Biochemist: The target is ribonuclease 3 from Pseudomonadota: MPAELRELLGYNFADEELLTTALTHRSTGDASNYERLEFLGDRVLGLVIADLLIDAFPNEPEGDLSRRFHALVRRETLAEIARTAGFAPHIRMGEPEVESGERENDAILADIFESLLGAVYLDGGLAPVRVVVERYFGEALHATVEPPQDAKTSLQEWTQARGGNLPVYKLIGRKGPDHAPVFTVSVSVGPSSAAEGTGSSKRAAEQEAAANMLANLGDD

The starting minibinder is: EVTPEQKASVYYTYQAFADAYDAGEGGYTDEDYDAADQRFLYAYMNPEGIEDFYAYIDRLRRR

Where do they meet?

Structural biologist: Two binder helices cover the target's Val145–Asp150 loop, the helix from Lys152 to Gln160, and Lys202, Arg203 and Glu206. The binder has 63 residues, so higher numbers belong to the target. All structures and binding verdicts here are computed, not measured.

Biochemist: What does Y11L/D19G do to complex formation?

Structural biologist: It is predicted to be strongly disfavoured, and no reliable placement emerges. In the binder's first helix, Tyr11 lies against the target loop and hydrogen-bonds to Asp150, while Asp19 pairs with Arg203. Neither replacement can make those polar bonds.

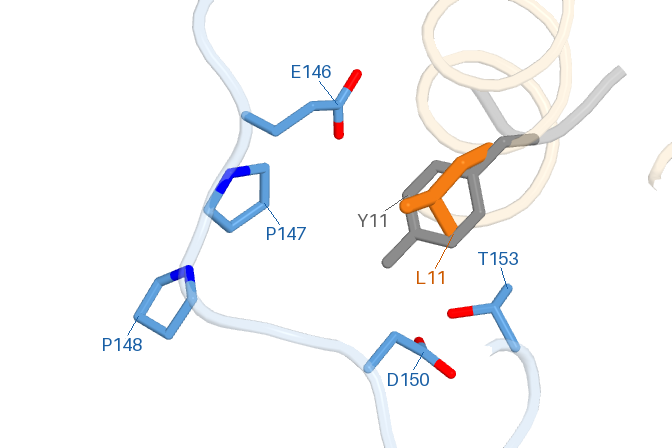
Y11L near Pro148 and Asp150, with the old side chain gray, the new orange and the target blue. Dashes in these pictures mark polar contacts in a single prediction; the discussion ignores those that don't recur across predictions.

Biochemist: Does P4W/A8Q/Q15E compromise recognition?

Structural biologist: No, predicted recognition improves, making this the running best. Where Pro4 only grazes the loop, the broad Trp4 ring covers Val145 to Pro147 and hydrogen-bonds to the Val145 backbone. Gln8 contacts Pro148 instead of Ala8's Val145–Pro147 patch. Position 15 trades a hydrogen bond to Arg203 for a salt bridge with Arg74. No mutation can be credited alone.

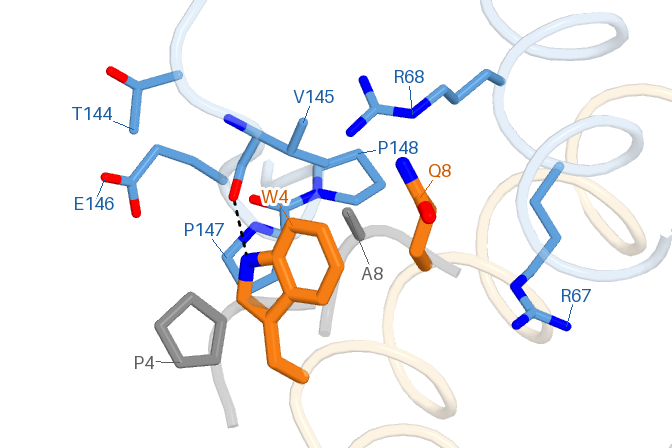
A8Q and P4W beside Val145 to Pro148.

Biochemist: Is Y12G/A23I/L41I a downgrade from the running best?

Structural biologist: Yes, a large predicted downgrade, with the binder shifting. Gly12 gives up tyrosine's contacts with Ala71, Arg74 and Pro148, and may weaken the helix. Ile41, in the second helix, loses leucine's reach to Lys152 and Thr153. Ile23 finds no lasting partner.

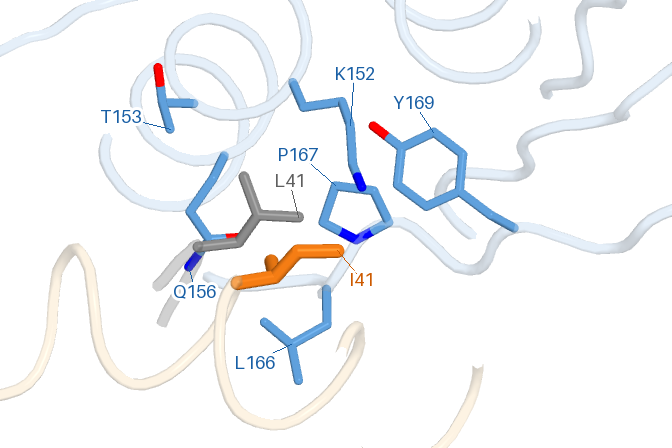
L41I near Lys152, Thr153, Gln156 and Tyr169.

Biochemist: How does K7E/Y12W/Y33R affect complex formation?

Structural biologist: The prediction is far worse, with no trustworthy arrangement. Lys7 normally rests against Pro147, and Tyr33 hydrogen-bonds to Glu206. Arg33 might be repelled by Lys202 and Trp12 might crowd its site, but both are guesses.

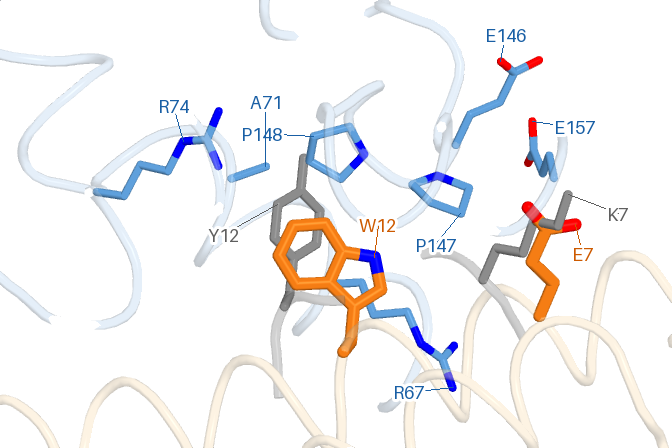
Y12W and K7E with Ala71, Arg74, Pro147 and Pro148.

Biochemist: Does recognition suffer with E15K/Y33L?

Structural biologist: Yes, severely, in the prediction. Lys15 cannot keep the bridge to Arg74, and Leu33 loses tyrosine's contacts with Lys202 and Glu206. Both merely brush Arg203. A positive charge probably suits this arginine-rich area poorly.

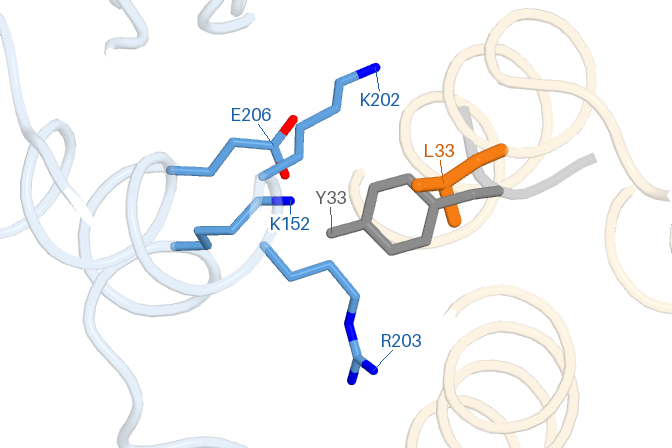
Y33L near Lys202, Arg203 and Glu206.

Biochemist: Would S9W/A23D/D34R be a step down?

Structural biologist: Yes, a predicted step down. Trp9 reaches Arg67 and Arg68, which serine hardly does, but Arg34 forfeits the bridge to Lys202, although the binder's Asp30 takes it over. Asp23 has no steady partner, and Tyr14 loses its hydrogen bond to Lys152.

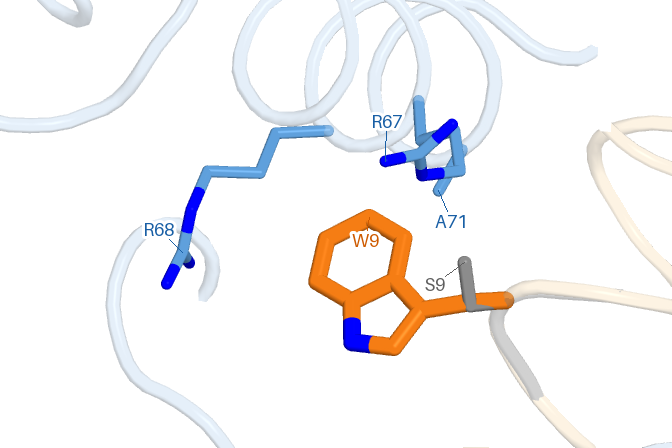
S9W by Arg67 and Arg68, with the old binder overlaid on the new pose.

Biochemist: What is expected of the complex with S9Y/M45Q/N46Q?

Structural biologist: Its formation is predicted to be disfavoured. Tyr9 also reaches Arg67 and Arg68. However, Gln45 loses methionine's contact with Gln156, and the longer Gln46, in a binder loop, drops asparagine's hydrogen bond to Gln160.

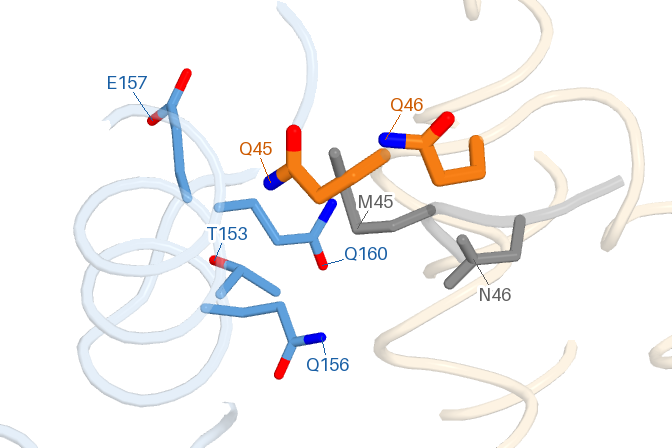
M45Q and N46Q near Gln156, Glu157 and Gln160.

Biochemist: Is recognition impaired by W4E/L41N/M45Q?

Structural biologist: Yes, modelled recognition falls sharply, and the binder has no dependable position. Trp4 on the target loop and Leu41 and Met45 along the target helix all turn polar, presumably sacrificing hydrophobic burial.

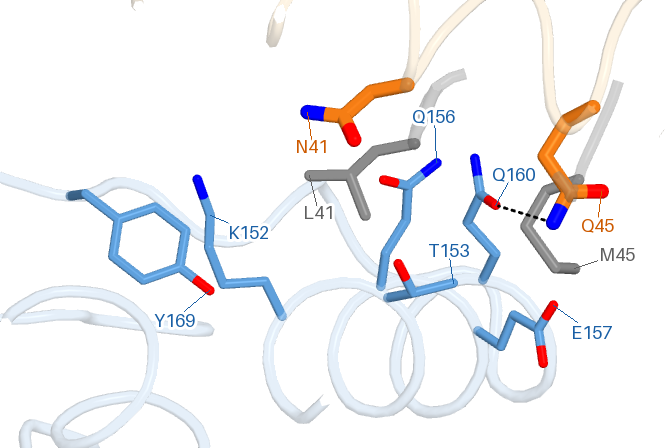
L41N and M45Q along the Lys152–Gln160 helix.

Biochemist: Does F40D/L41F/M45S fall below the running best?

Structural biologist: Far below, by prediction, again without a credible complex. Asp40 puts a charge where phenylalanine meets Thr153, Phe41 adds bulk, and Ser45 is probably too short to span Gln156 to Gln160.

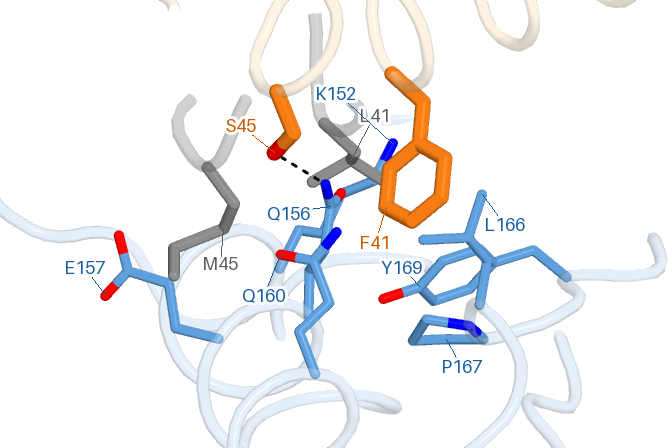
L41F and M45S near Gln156, Gln160 and Tyr169.

Biochemist: How does complex formation respond to Y12F/E15D/F40W?

Structural biologist: It is predicted to be heavily disfavoured. Phe12 moves from Arg74 and Pro148 towards His70, and Gln8 and Tyr44 also lose Pro148. Yet Asp15 bridges both Arg74 and Arg203, and Trp40 adds Lys152, so the contacts only partly explain the drop.

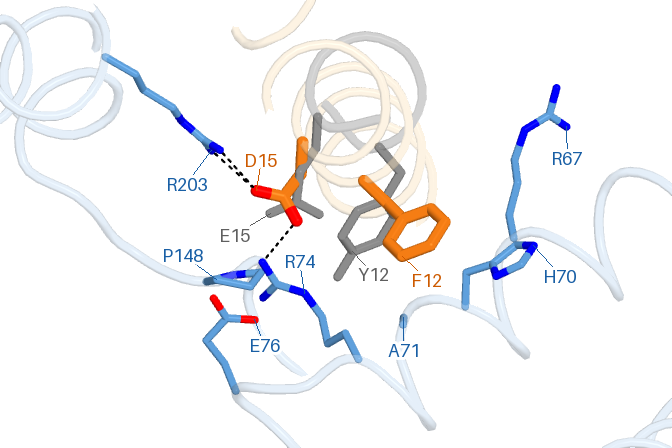
Y12F and E15D with His70, Arg74, Pro148 and Arg203.

Biochemist: Does E5K/D19E/E25Q harm recognition?

Structural biologist: Yes, the predicted harm is large. Lys5 gains a bridge to the target's Asp64, and position 25 stays unengaged. Glu19 keeps its charge but loses Arg75 and Arg203, and Asp22 loses Arg203 too. Side-chain length may matter here.

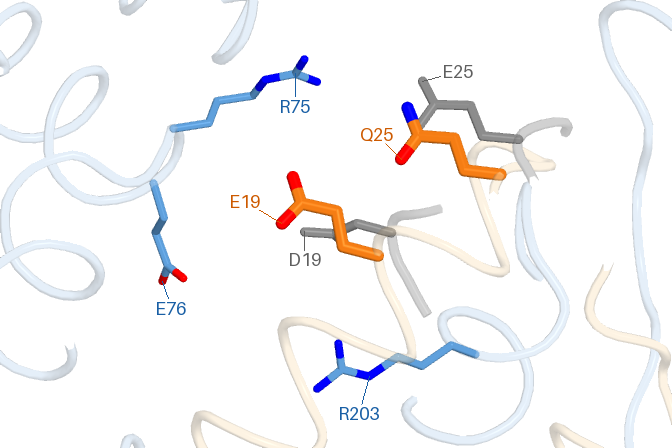
D19E and E25Q near Arg75 and Arg203.

Biochemist: Should W4E/L41Q/M45N count as a downgrade?

Structural biologist: Yes, a large one in the prediction, and the binder moves. Glu4 leaves the loop, Asn45 only skims Gln156 and Gln160, and Gln41 exchanges leucine's broad contact for Leu166 and a backbone hydrogen bond to Gln156. Polar groups again seem poor substitutes.

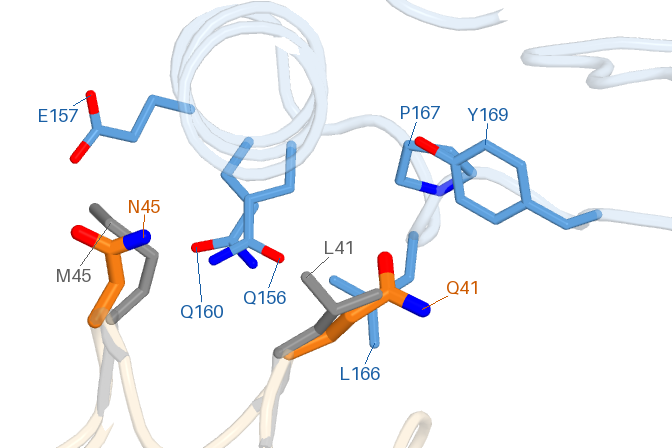
L41Q and M45N near Gln156, Gln160 and Leu166, with the old binder overlaid on the new pose.

Biochemist: What is the forecast for complex formation with Y11I/D37E?

Structural biologist: It is predicted to be much less favourable, with the binder displaced. Ile11 retains Pro148 but loses Asp150 and Thr153. Glu37, like aspartate, bridges Lys152 while sitting near the similarly charged Glu206, so I suspect the missing tyrosine.

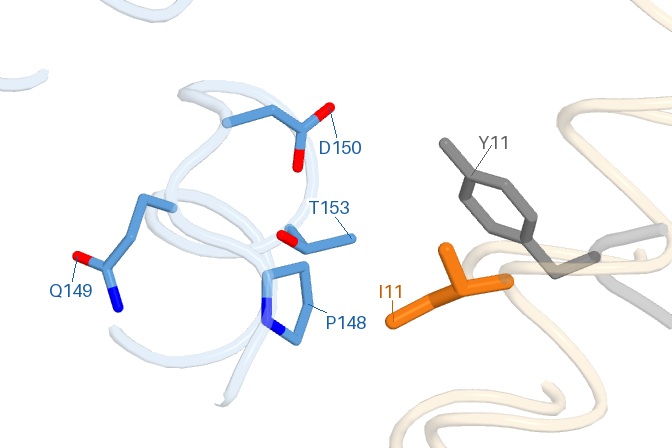
Y11I beside Pro148, Asp150 and Thr153.

Biochemist: Does Q8E/D37T weaken recognition?

Structural biologist: No, predicted recognition improves, and this design becomes the running best. Glu8 keeps the Pro148 contact. Neutral Thr37 gives up the Lys152 bridge but removes the like charge near Glu206, possibly a worthwhile trade. Glu5 now bridges Arg67 and Glu15 bridges Arg203, although Tyr11 loses its hydrogen bond to Asp150. The two mutations' effects cannot be separated.

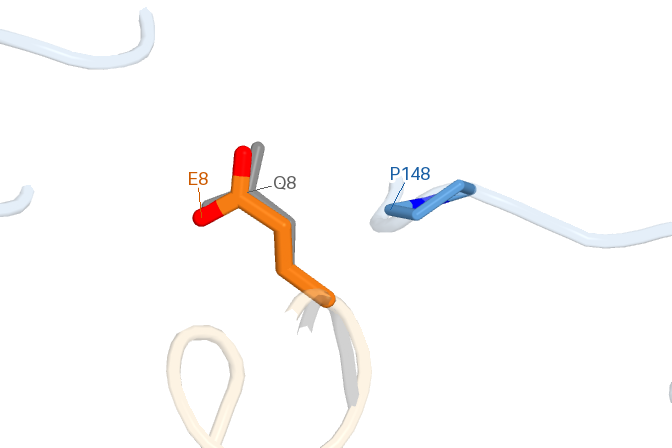
Q8E beside Pro148, with the old binder overlaid on the new pose.

Biochemist: Is Y11M/M45I a step back?

Structural biologist: Yes, a big predicted step back. Met11 loses Pro148 and Gln149, suggesting that tyrosine's ring matters even without its hydrogen bond. Ile45 gains a backbone hydrogen bond to Gln160 but loses Glu157, and Asn46 lets go of Gln160.

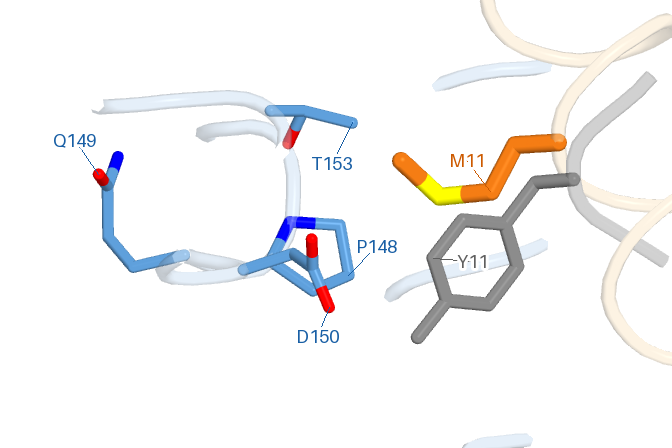
Y11M beside Pro148 to Asp150 and Thr153.

Biochemist: What happens to complex formation with E8D/Y42A/N46D?

Structural biologist: It is predicted to be strongly disfavoured, and the binder shifts. The shorter Asp8 leaves Pro148 to hydrogen-bond with Ser66, while Trp4 loses Arg67 and Pro147. Asp46 drops the bond to Gln160, and Ala42 removes only a glancing contact.

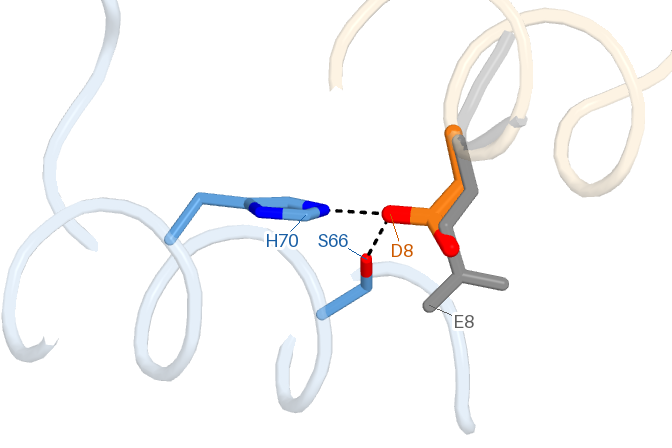
E8D near Ser66 and His70, with the old binder overlaid on the new pose.

Biochemist: Which design is best overall?

Structural biologist: The one carrying P4W/A8E/Q15E/D37T relative to the start. It is predicted to bind far better, with a confidently modelled interface: EVTWEQKESVYYTYEAFADAYDAGEGGYTDEDYDAATQRFLYAYMNPEGIEDFYAYIDRLRRR

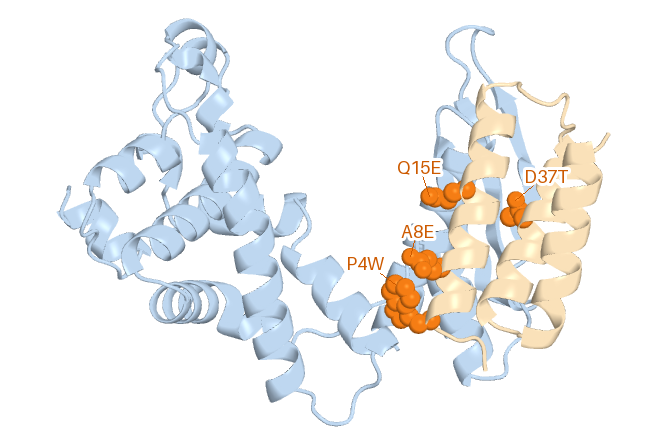
The final complex, target pale blue and binder pale orange, with side chains that differ from the start as orange spheres.

Biochemist: What does this target want from a binder?

Structural biologist: The mutations come in groups, so individual roles are inferred. The predictions favour aromatic cover for the target's proline-rich loop from Trp4, Tyr11 and Tyr12, with Glu8 reaching Pro148. They favour hydrophobic Phe40, Leu41, Tyr44 and Met45 along the Lys152–Gln160 helix, with Asn46 bonding to Gln160. Acidic Glu15, Asp19 and Asp22 suit Arg203, Asp34 suits Lys202, and Tyr33 with a neutral residue at 37 suits Glu206.

They disfavour designs with nonaromatic residues at 11 or 33, polar ones at 41 and 45, or positive charges at 15 and 34. Even conservative swaps at 12, 19 and 41 appear in much poorer designs, so fit seems to matter as much as chemical class.